# Mutating an antibody Fv against peptidoglycan-recognition protein SB2

The target was the N-acetylmuramoyl-L-alanine amidase domain of peptidoglycan-recognition protein SB2 from Drosophila simulans.

Target sequence: PVRLIIIHHTVTAPCFNPHQCQLVLRQIRADHMRRKFRDIGYNFLIGGDGRIYEGLGFGIRGEHAPRYNSQSIGIAFIGNFQTGLPPSQMLQAARTLIQIAVQRRQVSPNYSLVGHCQTKATACPG

Starting Fv, with heavy (HC) and light (LC) chains each numbered sequentially: VH: QVQLVQSGAEVKKPGASVKVSCKASGYTFISYAINWMRQAPGQGLEWMGWINLKIRFTTYADKFQGRVTFTLDTSISTAYMELSRLRSDDTAVYYCARETFLEREDASAFDIWGQGTLVTVSS VL: DVVMTQSPLSLPVTLGQPASISCRSSQSLVYSYGNNPLHWYLQKPGQSPQLLIYLASNRASGVPDRFSGSGSGTDFTLKISRVEAEDVGVYYCMQILDSTSTFGQGTKLEIK

This is the structural model for those sequences.
């Protein structure tokens, strides 16, 4: 089990149903593969519809935070949340996903929850 | 000027503990990670682990798991490495190094090293 | 664990001649944008290590252009085109791909 959960936002258009969100996921995957990743870099994503979308899933090392990828689960909110919080349905989906991760022993019960910018040795962008 | 200044040499008996300090100056201490290495006499460099100071997240090399602890005191910009249950083969020079993140390259490197602290473990 | 293997471990060189040091990793180091987080450090006698080459091929600030790095994936090379007396020391490759970091065994360069 990993000890760290890292929260991201995709800084993309939001999505509000499974069709829209799957299109956004394909675009994110394509962007990440242009960066030489082998697949989408996040383990899970959360849509504006409050649904959890599987990126790499559990048990596969992400490519979302250098130095932390093998010690963490990356969860990305789909959308741009530089200036405000995600809607409550997205926050609840994240809480549910974390509960599942702990129940399945994919994440330690003593995990730390951090934003992506907190892992870098630079100023945190909004 | 950016620098890391470590505490002075120590002589310890087997079974004791040692705590080496690493004081940072010339930069925003909490914004960078610290890595610890050691070098036994006549031997190569060995990585011991690292700590991200902002989130207080640590990773220890397997060899040292259970014997090493990294801590910090942000009020004096100082990182500490404590190694317990010392053995004679822990005799080494211990180094701290600052880890910087190269944003454009999405990668890290150690750019500044402390001067080293000799720890001698003898019966 | 990613194992880093250097060769040779001892490298006597005549002043003014080229030198080449090899570093091999037990797994590919290729990451974001094709960068390889593989660095070279020089530890001169009595000194702390200092960064020489970062991301396989980039010279650190103040490093003379007679030093060059190359390679990708699992095989990396450090070259010195003309060895000078000040180049004496132990050269280490080091990977920092993910949560752990490892050094090669070191290559001691000496003037013969």
């Amino acid at each position: 089990p990993v000890r760290l959960i890292i929260i991201h936002h995709t800084v993309t258009a939001p999505c509000f149903n499974p069709h829209q969100c799957q299109l956004v996921l394909r675009q994110i995957r394509a962007d990440h593969m242009r960066r030489k990743f082998r697949d989408i870099g996040y383990n899970f994503l959360i849509g504006g519809d409050g649904r959890i979308y599987e990126g790499l899933g559990f048990g596969i090392r992400g490519e979302h935070a250098p130095r932390y990828n093998s010690q963490s689960i990356g969860i990305a909110f789909i959308g741009n949340f530089q200036t405000g919080l995600p809607p409550s349905q997205m926050l609840q989906a994240a809480r549910t996903l974390i509960q599942i991760a702990v129940q399945r022993r994919q994440v330690s019960p003593n995990y730390s929850l951090v934003g992506h910018c907190q892992t870098k040795a630079t100023a945190c962008p909004g | 000027q950016v620098q890391l200044v470590q505490s002075g040499a120590e002589v310890k008996k087997p079974g004791a503990s040692v705590k080496v300090s690493c004081k940072a100056s010339g930069y925003t201490f909490i914004s960078y990670a610290i890595n610890w290495m050691r070098q036994a006499p006549g031997q190569g460099l060995e990585w011991m682990g690292w700590i991200n100071l902002k989130i207080r997240f640590t990773t220890y090399a397997d060899k040292f798991q259970g014997r090493v602890t990294f801590t910090l005191d942000t009020s004096i910009s100082t990182a500490y490495m404590e190694l317990s249950r010392l053995r004679s083969d822990d005799t080494a020079v211990y180094y701290c190094a600052r880890e910087t993140f190269l944003e454009r390259e999405d990668a890290s490197a150690f750019d500044i090293w402390g001067q080293g602290t000799l720890v001698t473990v003898s019966s | 664990d990613v194992v880093m293997t250097q060769s040779p471990l001892s490298l006597p060189v005549t002043l003014g001649q080229p030198a080449s040091i090899s570093c091999r990793s037990s797994q590919s180091l290729v990451y974001s944008y094709g960068n390889n987080p593989l660095h070279w450090y020089l530890q001169k006698p009595g000194q702390s290590p200092q960064l020489l080459i970062y991301l396989a091929s980039n010279r650190a600030s103040g490093v003379p252009d007679r030093f060059s790095g190359s390679g990708s994936g699992t095989d990396f090379t450090l070259k010195i085109s003309r060895v000078e007396a000040e180049d004496v020391g132990v050269y280490y490759c080091m990977q920092i791909l993910d949560s752990t970091s490892t050094f090669g065994q070191g290559t001691k360069l000496e003037i013969k």

Nothing was measured at the bench, and every structure and effect described here is a computed prediction.

Mutant 1. HC Ser31→Asp, HC Ala33→Thr, HC Ile34→Met and HC Lys54→Arg gave slightly higher predicted affinity than the starting Fv. Where the serine had only grazed the target, HC Asp31 lay against target Thr122 and Ala123, with a hydrogen bond between its main chain and that of Thr122. HC Arg54 kept the lysine's contacts with target Gln118 and Thr122 and added a bond to the Lys120 backbone. A closer fit to this loop may have helped, though no mutation was tested alone. This mutant became the template, the best design so far and the basis for further mutation.

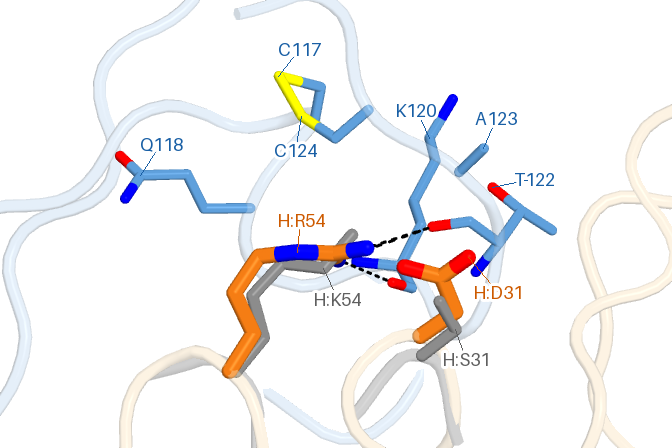
HC Lys54→Arg and HC Ser31→Asp near target Gln118, Lys120 and Thr122, with old side chains gray, new ones orange and target residues blue. The close-ups each come from a single predicted structure, whose polar contacts are dashed; a bond that most other predictions lack is treated as absent in the text.

Mutant 2. With HC Asp31→Asn, HC Arg54→Lys and HC Thr100→Val, predicted affinity was about the same as the template's. HC Asn31 and HC Lys54 lost the hydrogen bonds to target Lys120 and Thr122, while the LC Ser99 backbone gained one to target Arg67. The lost bonds may have been dispensable or compensated. The template was kept.

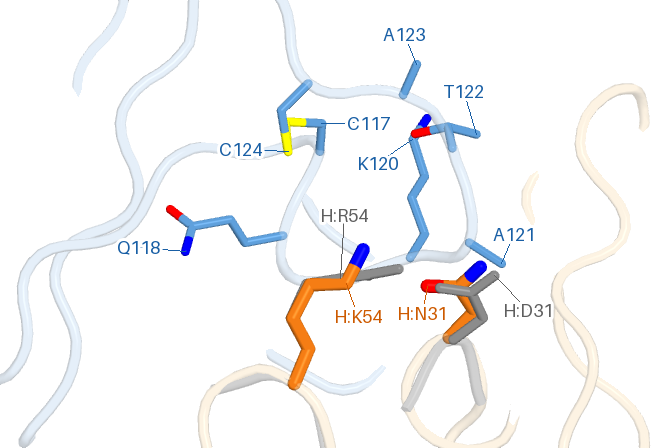
HC Arg54→Lys and HC Asp31→Asn beside target Gln118, Lys120, Ala121 and Thr122.

Mutant 3. HC Glu99→Tyr, LC Tyr31→Leu and LC Asp98→Leu decreased predicted affinity sharply and were dropped. In the template, HC Glu99 and LC Asp98 formed salt bridges with target Arg67 and Arg61, respectively, and LC Tyr31 hydrogen-bonded to target Asn69. Removing both carboxylates and that aromatic side chain plausibly undermined recognition, but the mutant could not be placed reliably, so its contacts were unknown.

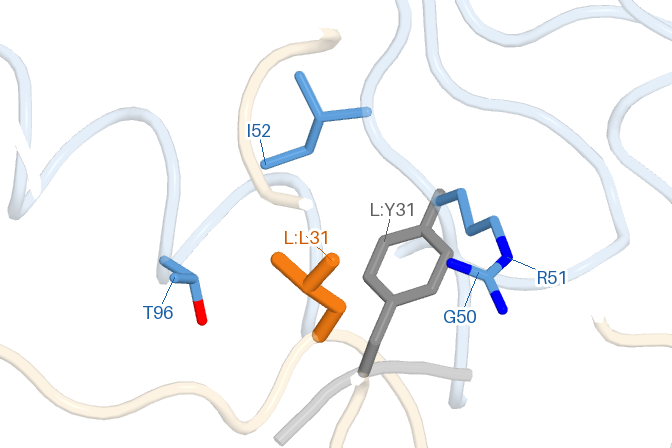
LC Tyr31→Leu, with the template overlaid on the mutant's pose and target Gly50, Arg51, Ile52 and Thr96 drawn.

Mutant 4. For HC Glu99→Gln, LC Ile96→Glu and LC Asp98→Lys, predicted affinity was much lower. The binding mode was again too uncertain to interpret. The same acidic partners of target Arg67 and Arg61 were gone, and in the template's arrangement LC Lys98 would probably repel Arg61. A new acid at LC 96, where isoleucine had rested against target Arg67, did not rescue the set. The template stood.

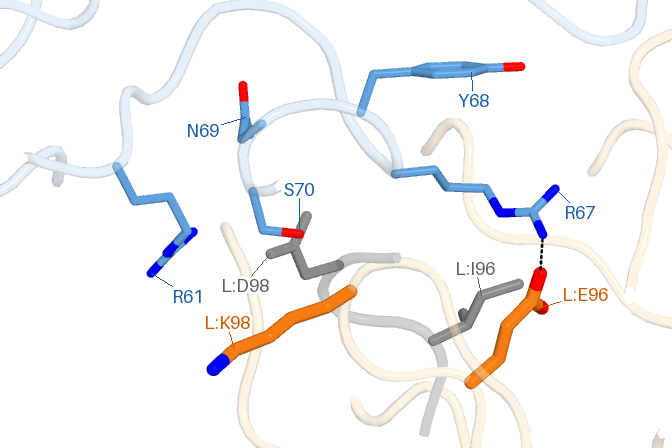
LC Asp98→Lys and LC Ile96→Glu with target Arg61, Arg67, Asn69 and Ser70.

Mutant 5. After HC Trp50→Asp, HC Arg54→Asn and LC Ile96→Trp, predicted affinity decreased. HC Asp50 traded the indole's contact with target Arg67 and Tyr68 for a salt bridge to Arg67, which lost its hydrogen bond to HC Asn35. The shorter HC Asn54 bonded to the backbone of target Gln118 instead of Lys120 and Thr122. The new charge pair apparently could not cover these losses, and none of the mutations was retained.

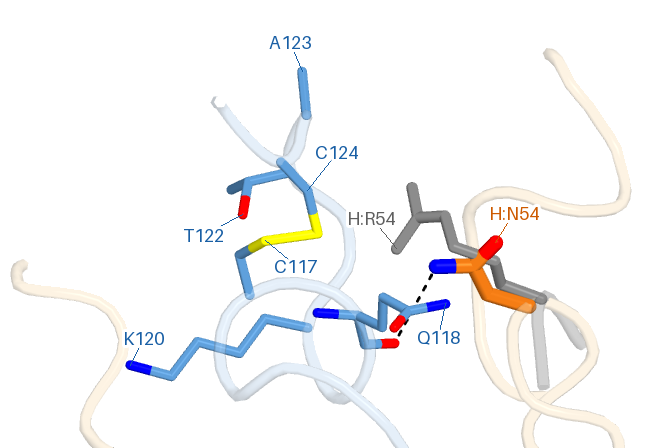
HC Arg54→Asn near target Gln118, Lys120 and Thr122.

Mutant 6. HC Asp31→Asn, HC Ser108→Asn, LC Pro37→Glu and LC Thr100→Leu left predicted affinity essentially unchanged. HC Asn31 preserved the main-chain bond to target Thr122, which needs no side-chain charge, and the other mutated positions had little or no contact before or after. HC Arg54 exchanged its backbone partners, target Lys120 and Thr122, for Cys124. The template remained in place.

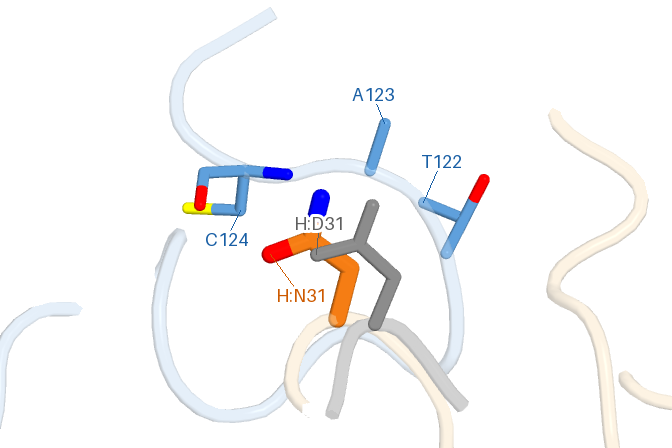
HC Asp31→Asn beside target Thr122, Ala123 and Cys124.

Mutant 7. Combining HC Ile55→Ser, HC Thr100→Trp, LC Leu97→Tyr and LC Ser99→Asn made predicted affinity far lower. HC Ile55 had nestled against target Val114 and Gln118, whereas the small, polar serine only brushed Gln118. Hydrogen bonds to target Thr119 and Thr122 also disappeared. These losses seemingly outweighed a new bond from LC Tyr97 to target Arg61, and the set was discarded.

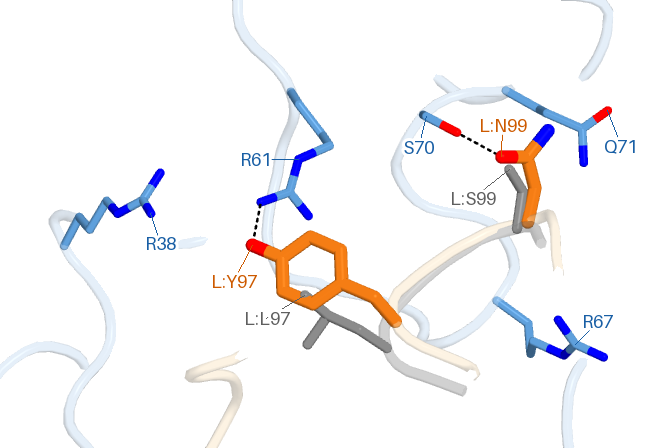
LC Ser99→Asn and LC Leu97→Tyr near target Arg61, Ser70 and Gln71.

Mutant 8. HC Trp50→Tyr, HC Thr100→Val and LC Ser99→His produced no appreciable change in predicted affinity. HC Tyr50 still lay against target Arg67 and Tyr68 and added a hydrogen bond to the Arg67 backbone, suggesting that another aromatic ring could serve here. LC His99 gained a main-chain bond to target Arg67, while bonds to target Thr122 were lost. The template was not replaced.

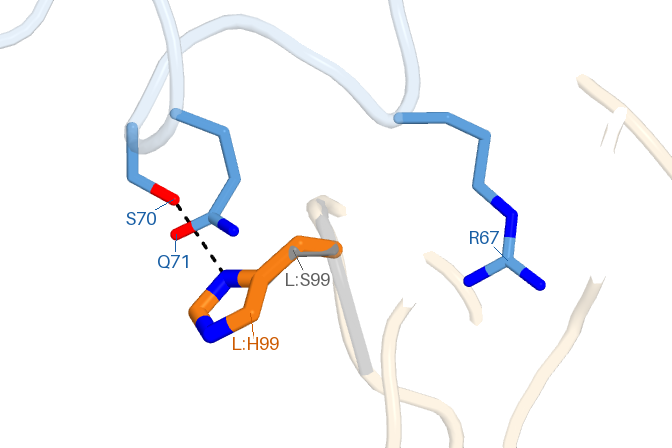
LC Ser99→His with target Arg67, Ser70 and Gln71.

Mutant 9. The mutant carrying HC Asp31→Tyr, HC Trp50→Glu and HC Ile55→Leu had lower predicted affinity and was set aside. HC Leu55 extended its contacts to target Tyr68 and Thr119, but HC Glu50 scarcely reached target Arg67 and Tyr68, and HC Tyr31 lacked the bond to target Thr122. As in mutant 5, replacing the HC 50 ring with an acid was a plausible cost.

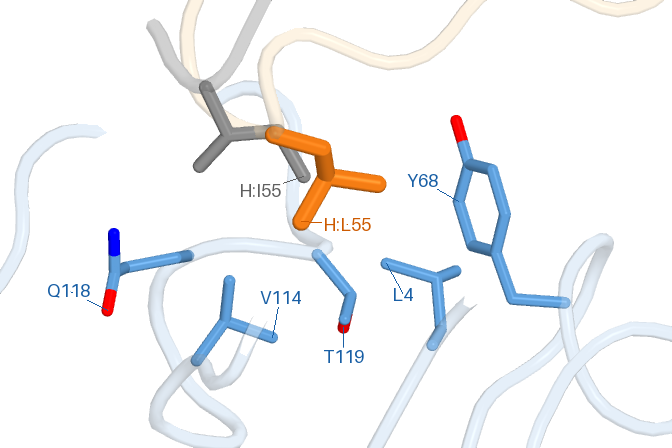
HC Ile55→Leu among target Tyr68, Val114, Gln118 and Thr119.

Mutant 10. With HC Ser108→Asn, HC Phe110→Leu and LC Ser99→Ala, predicted affinity increased. LC Ala99 gave up the serine's hydrogen bond to target Ser70, stayed against Gln71 and bonded to Arg67 through its main chain. HC Arg54 also gained a bond to the target Cys117 backbone. HC Asn108 touched the target only lightly and HC Leu110 had no persistent contact, so any contribution from them may have come through loop shape. This mutant became the template.

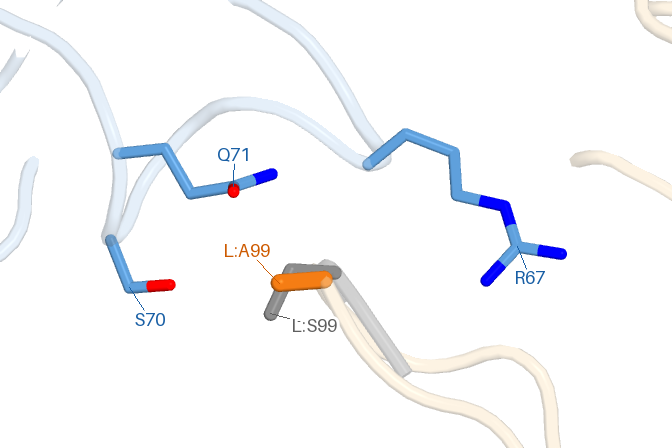
LC Ser99→Ala beside target Arg67, Ser70 and Gln71.

Mutant 11. HC Thr33→Trp, LC Gly34→Gln and LC Ala99→Glu brought a large decrease in predicted affinity. Unlike the threonine, HC Trp33 spread across target Arg67, Tyr68 and Thr119 through Ala121. However, HC Asn52 and HC Arg54 lost hydrogen bonds to the target backbone from Cys117 to Thr119, and LC Glu99 lost the bond to target Arg67. The bulky indole may have displaced its neighbours. The template was kept.

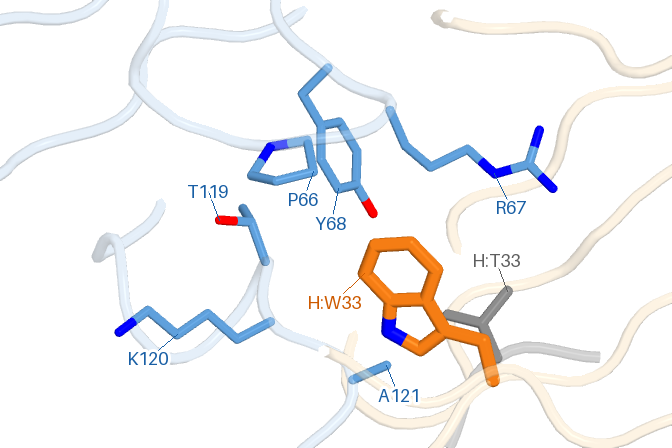
HC Thr33→Trp among target Arg67, Tyr68, Thr119 and Ala121.

Mutant 12. For HC Trp50→Phe, HC Ile55→Tyr and LC Gly34→Trp, predicted affinity was much lower. HC Phe50 retained the aromatic contacts, but HC Tyr55 left target Gln118 and reached Ile6 and Tyr68. The Fv shifted, and HC Asp31 came away from target Thr122 and Ala123. Extra bulk at HC 55 or lost glycine flexibility at LC 34 could have been responsible. Nothing was carried forward.

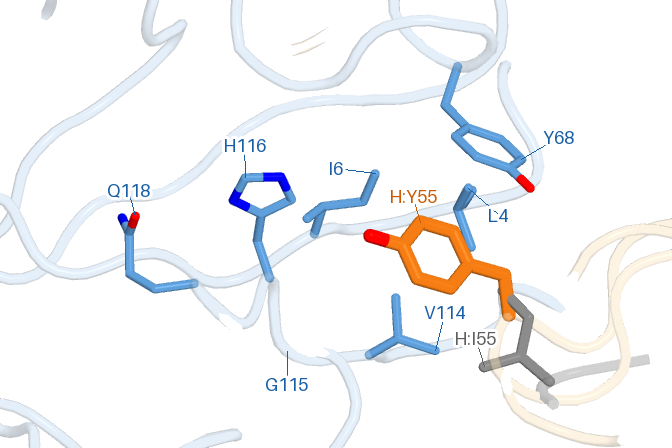
HC Ile55→Tyr near target Ile6, Tyr68, Val114 and Gln118.

Mutant 13. HC Asp31→Ser, HC Asn108→Ser and LC Leu38→Val decreased predicted affinity. HC Ser31 kept the main-chain bond to target Thr122, and neither of the other new residues made steady contact. Elsewhere, HC Arg54 lost its bonds to the backbone of target Cys117, Gln118 and Lys120. That loss may have mattered, although the contacts did not reveal its cause. The template stood.

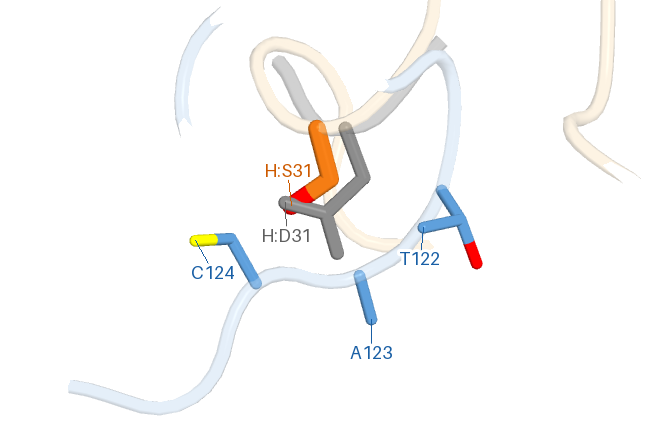
HC Asp31→Ser beside target Thr122, Ala123 and Cys124.

Mutant 14. After HC Ile30→Thr, HC Phe101→Tyr and HC Ala109→Leu, predicted affinity was slightly higher. Like the phenylalanine, HC Tyr101 rested on target Lys120 and Ala121 and made a main-chain bond to Ala121, though it no longer lay against Pro66. The other mutated positions remained without steady contact, so the interface offered no clear explanation for the small gain. This mutant became the template.

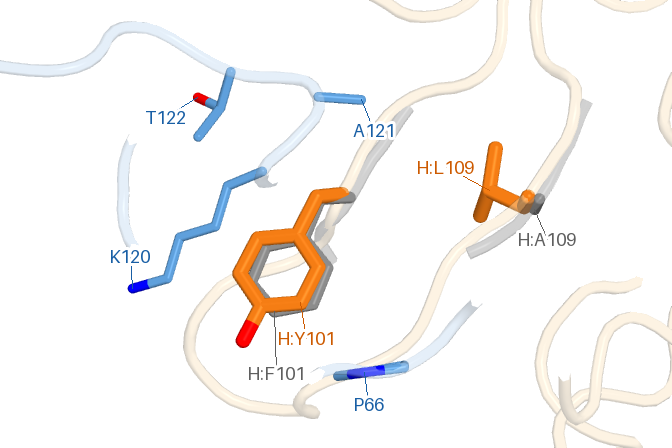
HC Phe101→Tyr and HC Ala109→Leu with target Pro66, Lys120 and Ala121.

Mutant 15. Together, HC Asp31→Ser, HC Arg54→Phe and LC Tyr33→Asn decreased predicted affinity steeply. HC Arg54 had hydrogen-bonded to the backbone of target Cys117, Gln118, Lys120 and Thr122, which a phenyl ring cannot do. HC Ser31 lost hold of target Thr122, and LC Asn33 only skimmed target Arg35, formerly held by hydrogen bonds and close contact. Weakening both patches probably explained the result, and the set was dropped.

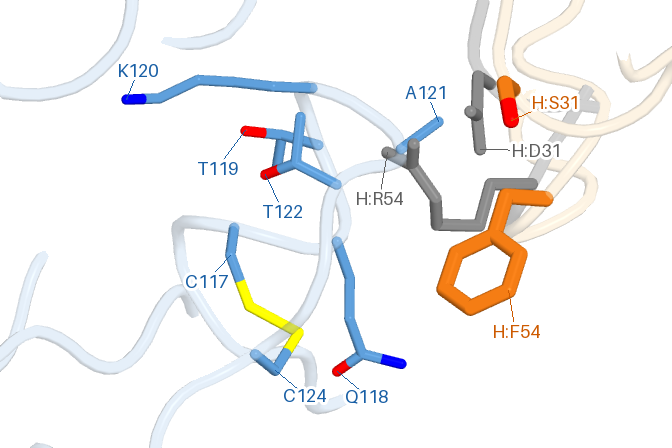
HC Arg54→Phe and HC Asp31→Ser near target Gln118, Lys120, Ala121 and Thr122.

Mutant 16. With HC Trp50→Glu, LC Tyr31→His and LC Ser32→Gln, predicted affinity was far lower. LC His31 kept only the contact with target Pro66, while LC Gln32 took over the tyrosine's contacts, including the bond to target Asn69, but gave up the serine's bond to target Arg35. HC Glu50 again hardly engaged target Arg67 and Tyr68, probably adding to the cost. The template was retained.

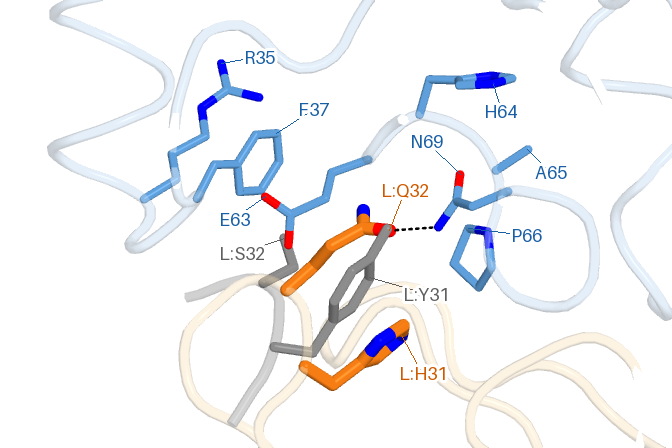
LC Ser32→Gln and LC Tyr31→His among target Arg35, Phe37, Pro66 and Asn69.

Mutant 17. HC Thr33→Leu, HC Tyr101→Arg, LC Ser32→Phe and LC Tyr33→Gln greatly decreased predicted affinity. HC Arg101 put a positive charge next to target Lys120, and target Arg35 lost a hydrogen bond to LC 33 and its salt bridge with HC Asp106. Repulsion and a looser hold on Arg35 likely outweighed the broader contact of LC Phe32 with target Phe37, Glu63, His64 and Pro66. These mutations were not kept.

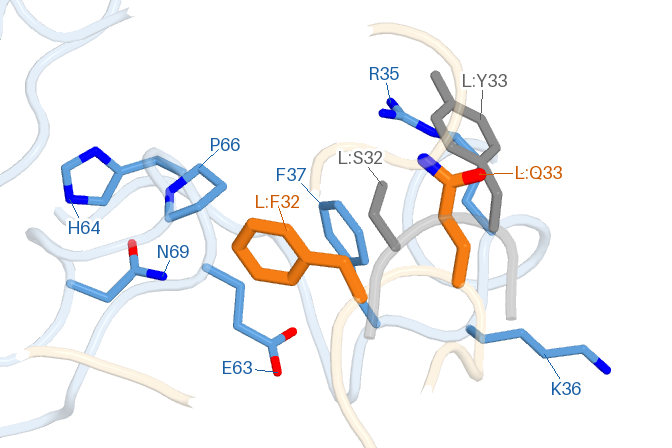
LC Ser32→Phe and LC Tyr33→Gln near target Arg35, Phe37, Glu63 and Pro66.

The best design overall was mutant 14, which also carried the mutations of mutants 1 and 10. Its predicted affinity was much higher than that of the starting Fv, and its interface was modelled with confidence.

Final sequence: VH: QVQLVQSGAEVKKPGASVKVSCKASGYTFTDYTMNWMRQAPGQGLEWMGWINLRIRFTTYADKFQGRVTFTLDTSISTAYMELSRLRSDDTAVYYCARETYLEREDANLLDIWGQGTLVTVSS VL: DVVMTQSPLSLPVTLGQPASISCRSSQSLVYSYGNNPLHWYLQKPGQSPQLLIYLASNRASGVPDRFSGSGSGTDFTLKISRVEAEDVGVYYCMQILDATSTFGQGTKLEIK

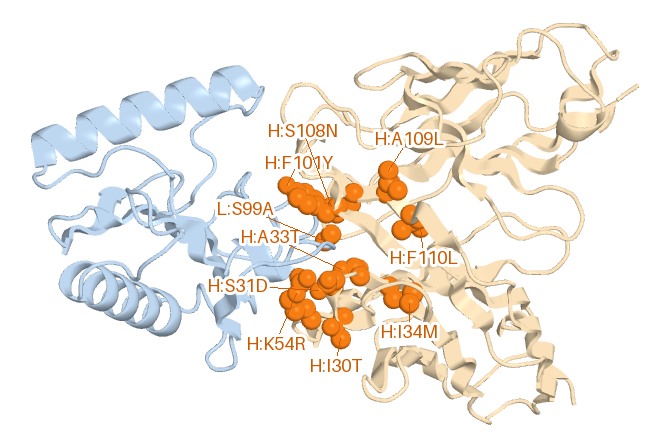
The final complex, with the target pale blue, the Fv pale orange and side chains that differ from the start as orange spheres.

The predictions favored a binder that met this target's basic residues with acids: HC Glu99 for target Arg67, LC Asp98 for Arg61, HC Asp106 for Arg35 and HC Glu103 for Lys120. They also favored aromatic surfaces, with tryptophan or possibly tyrosine at HC 50 against target Arg67 and Tyr68, LC Tyr31 against target Phe37 and Pro66, and LC Tyr33 against target Arg35. The target backbone from Cys117 to Thr122 suited a long hydrogen-bond donor such as HC Arg54, beside a medium-sized aliphatic residue at HC 55 for target Val114. HC Asp31, HC Tyr101 and LC Ala99 bonded through their main chains, so their placement probably mattered as well as their chemistry.

The predictions disfavored mutants that removed the acids at HC 99 and LC 98, put an acid at HC 50, brought a positive charge to HC 101, or replaced LC Tyr31 or LC Tyr33. The same held for large residues at HC 33 or LC 34 and for serine or tyrosine at HC 55. Because every mutant combined several mutations, each of these preferences remained an inference about its position.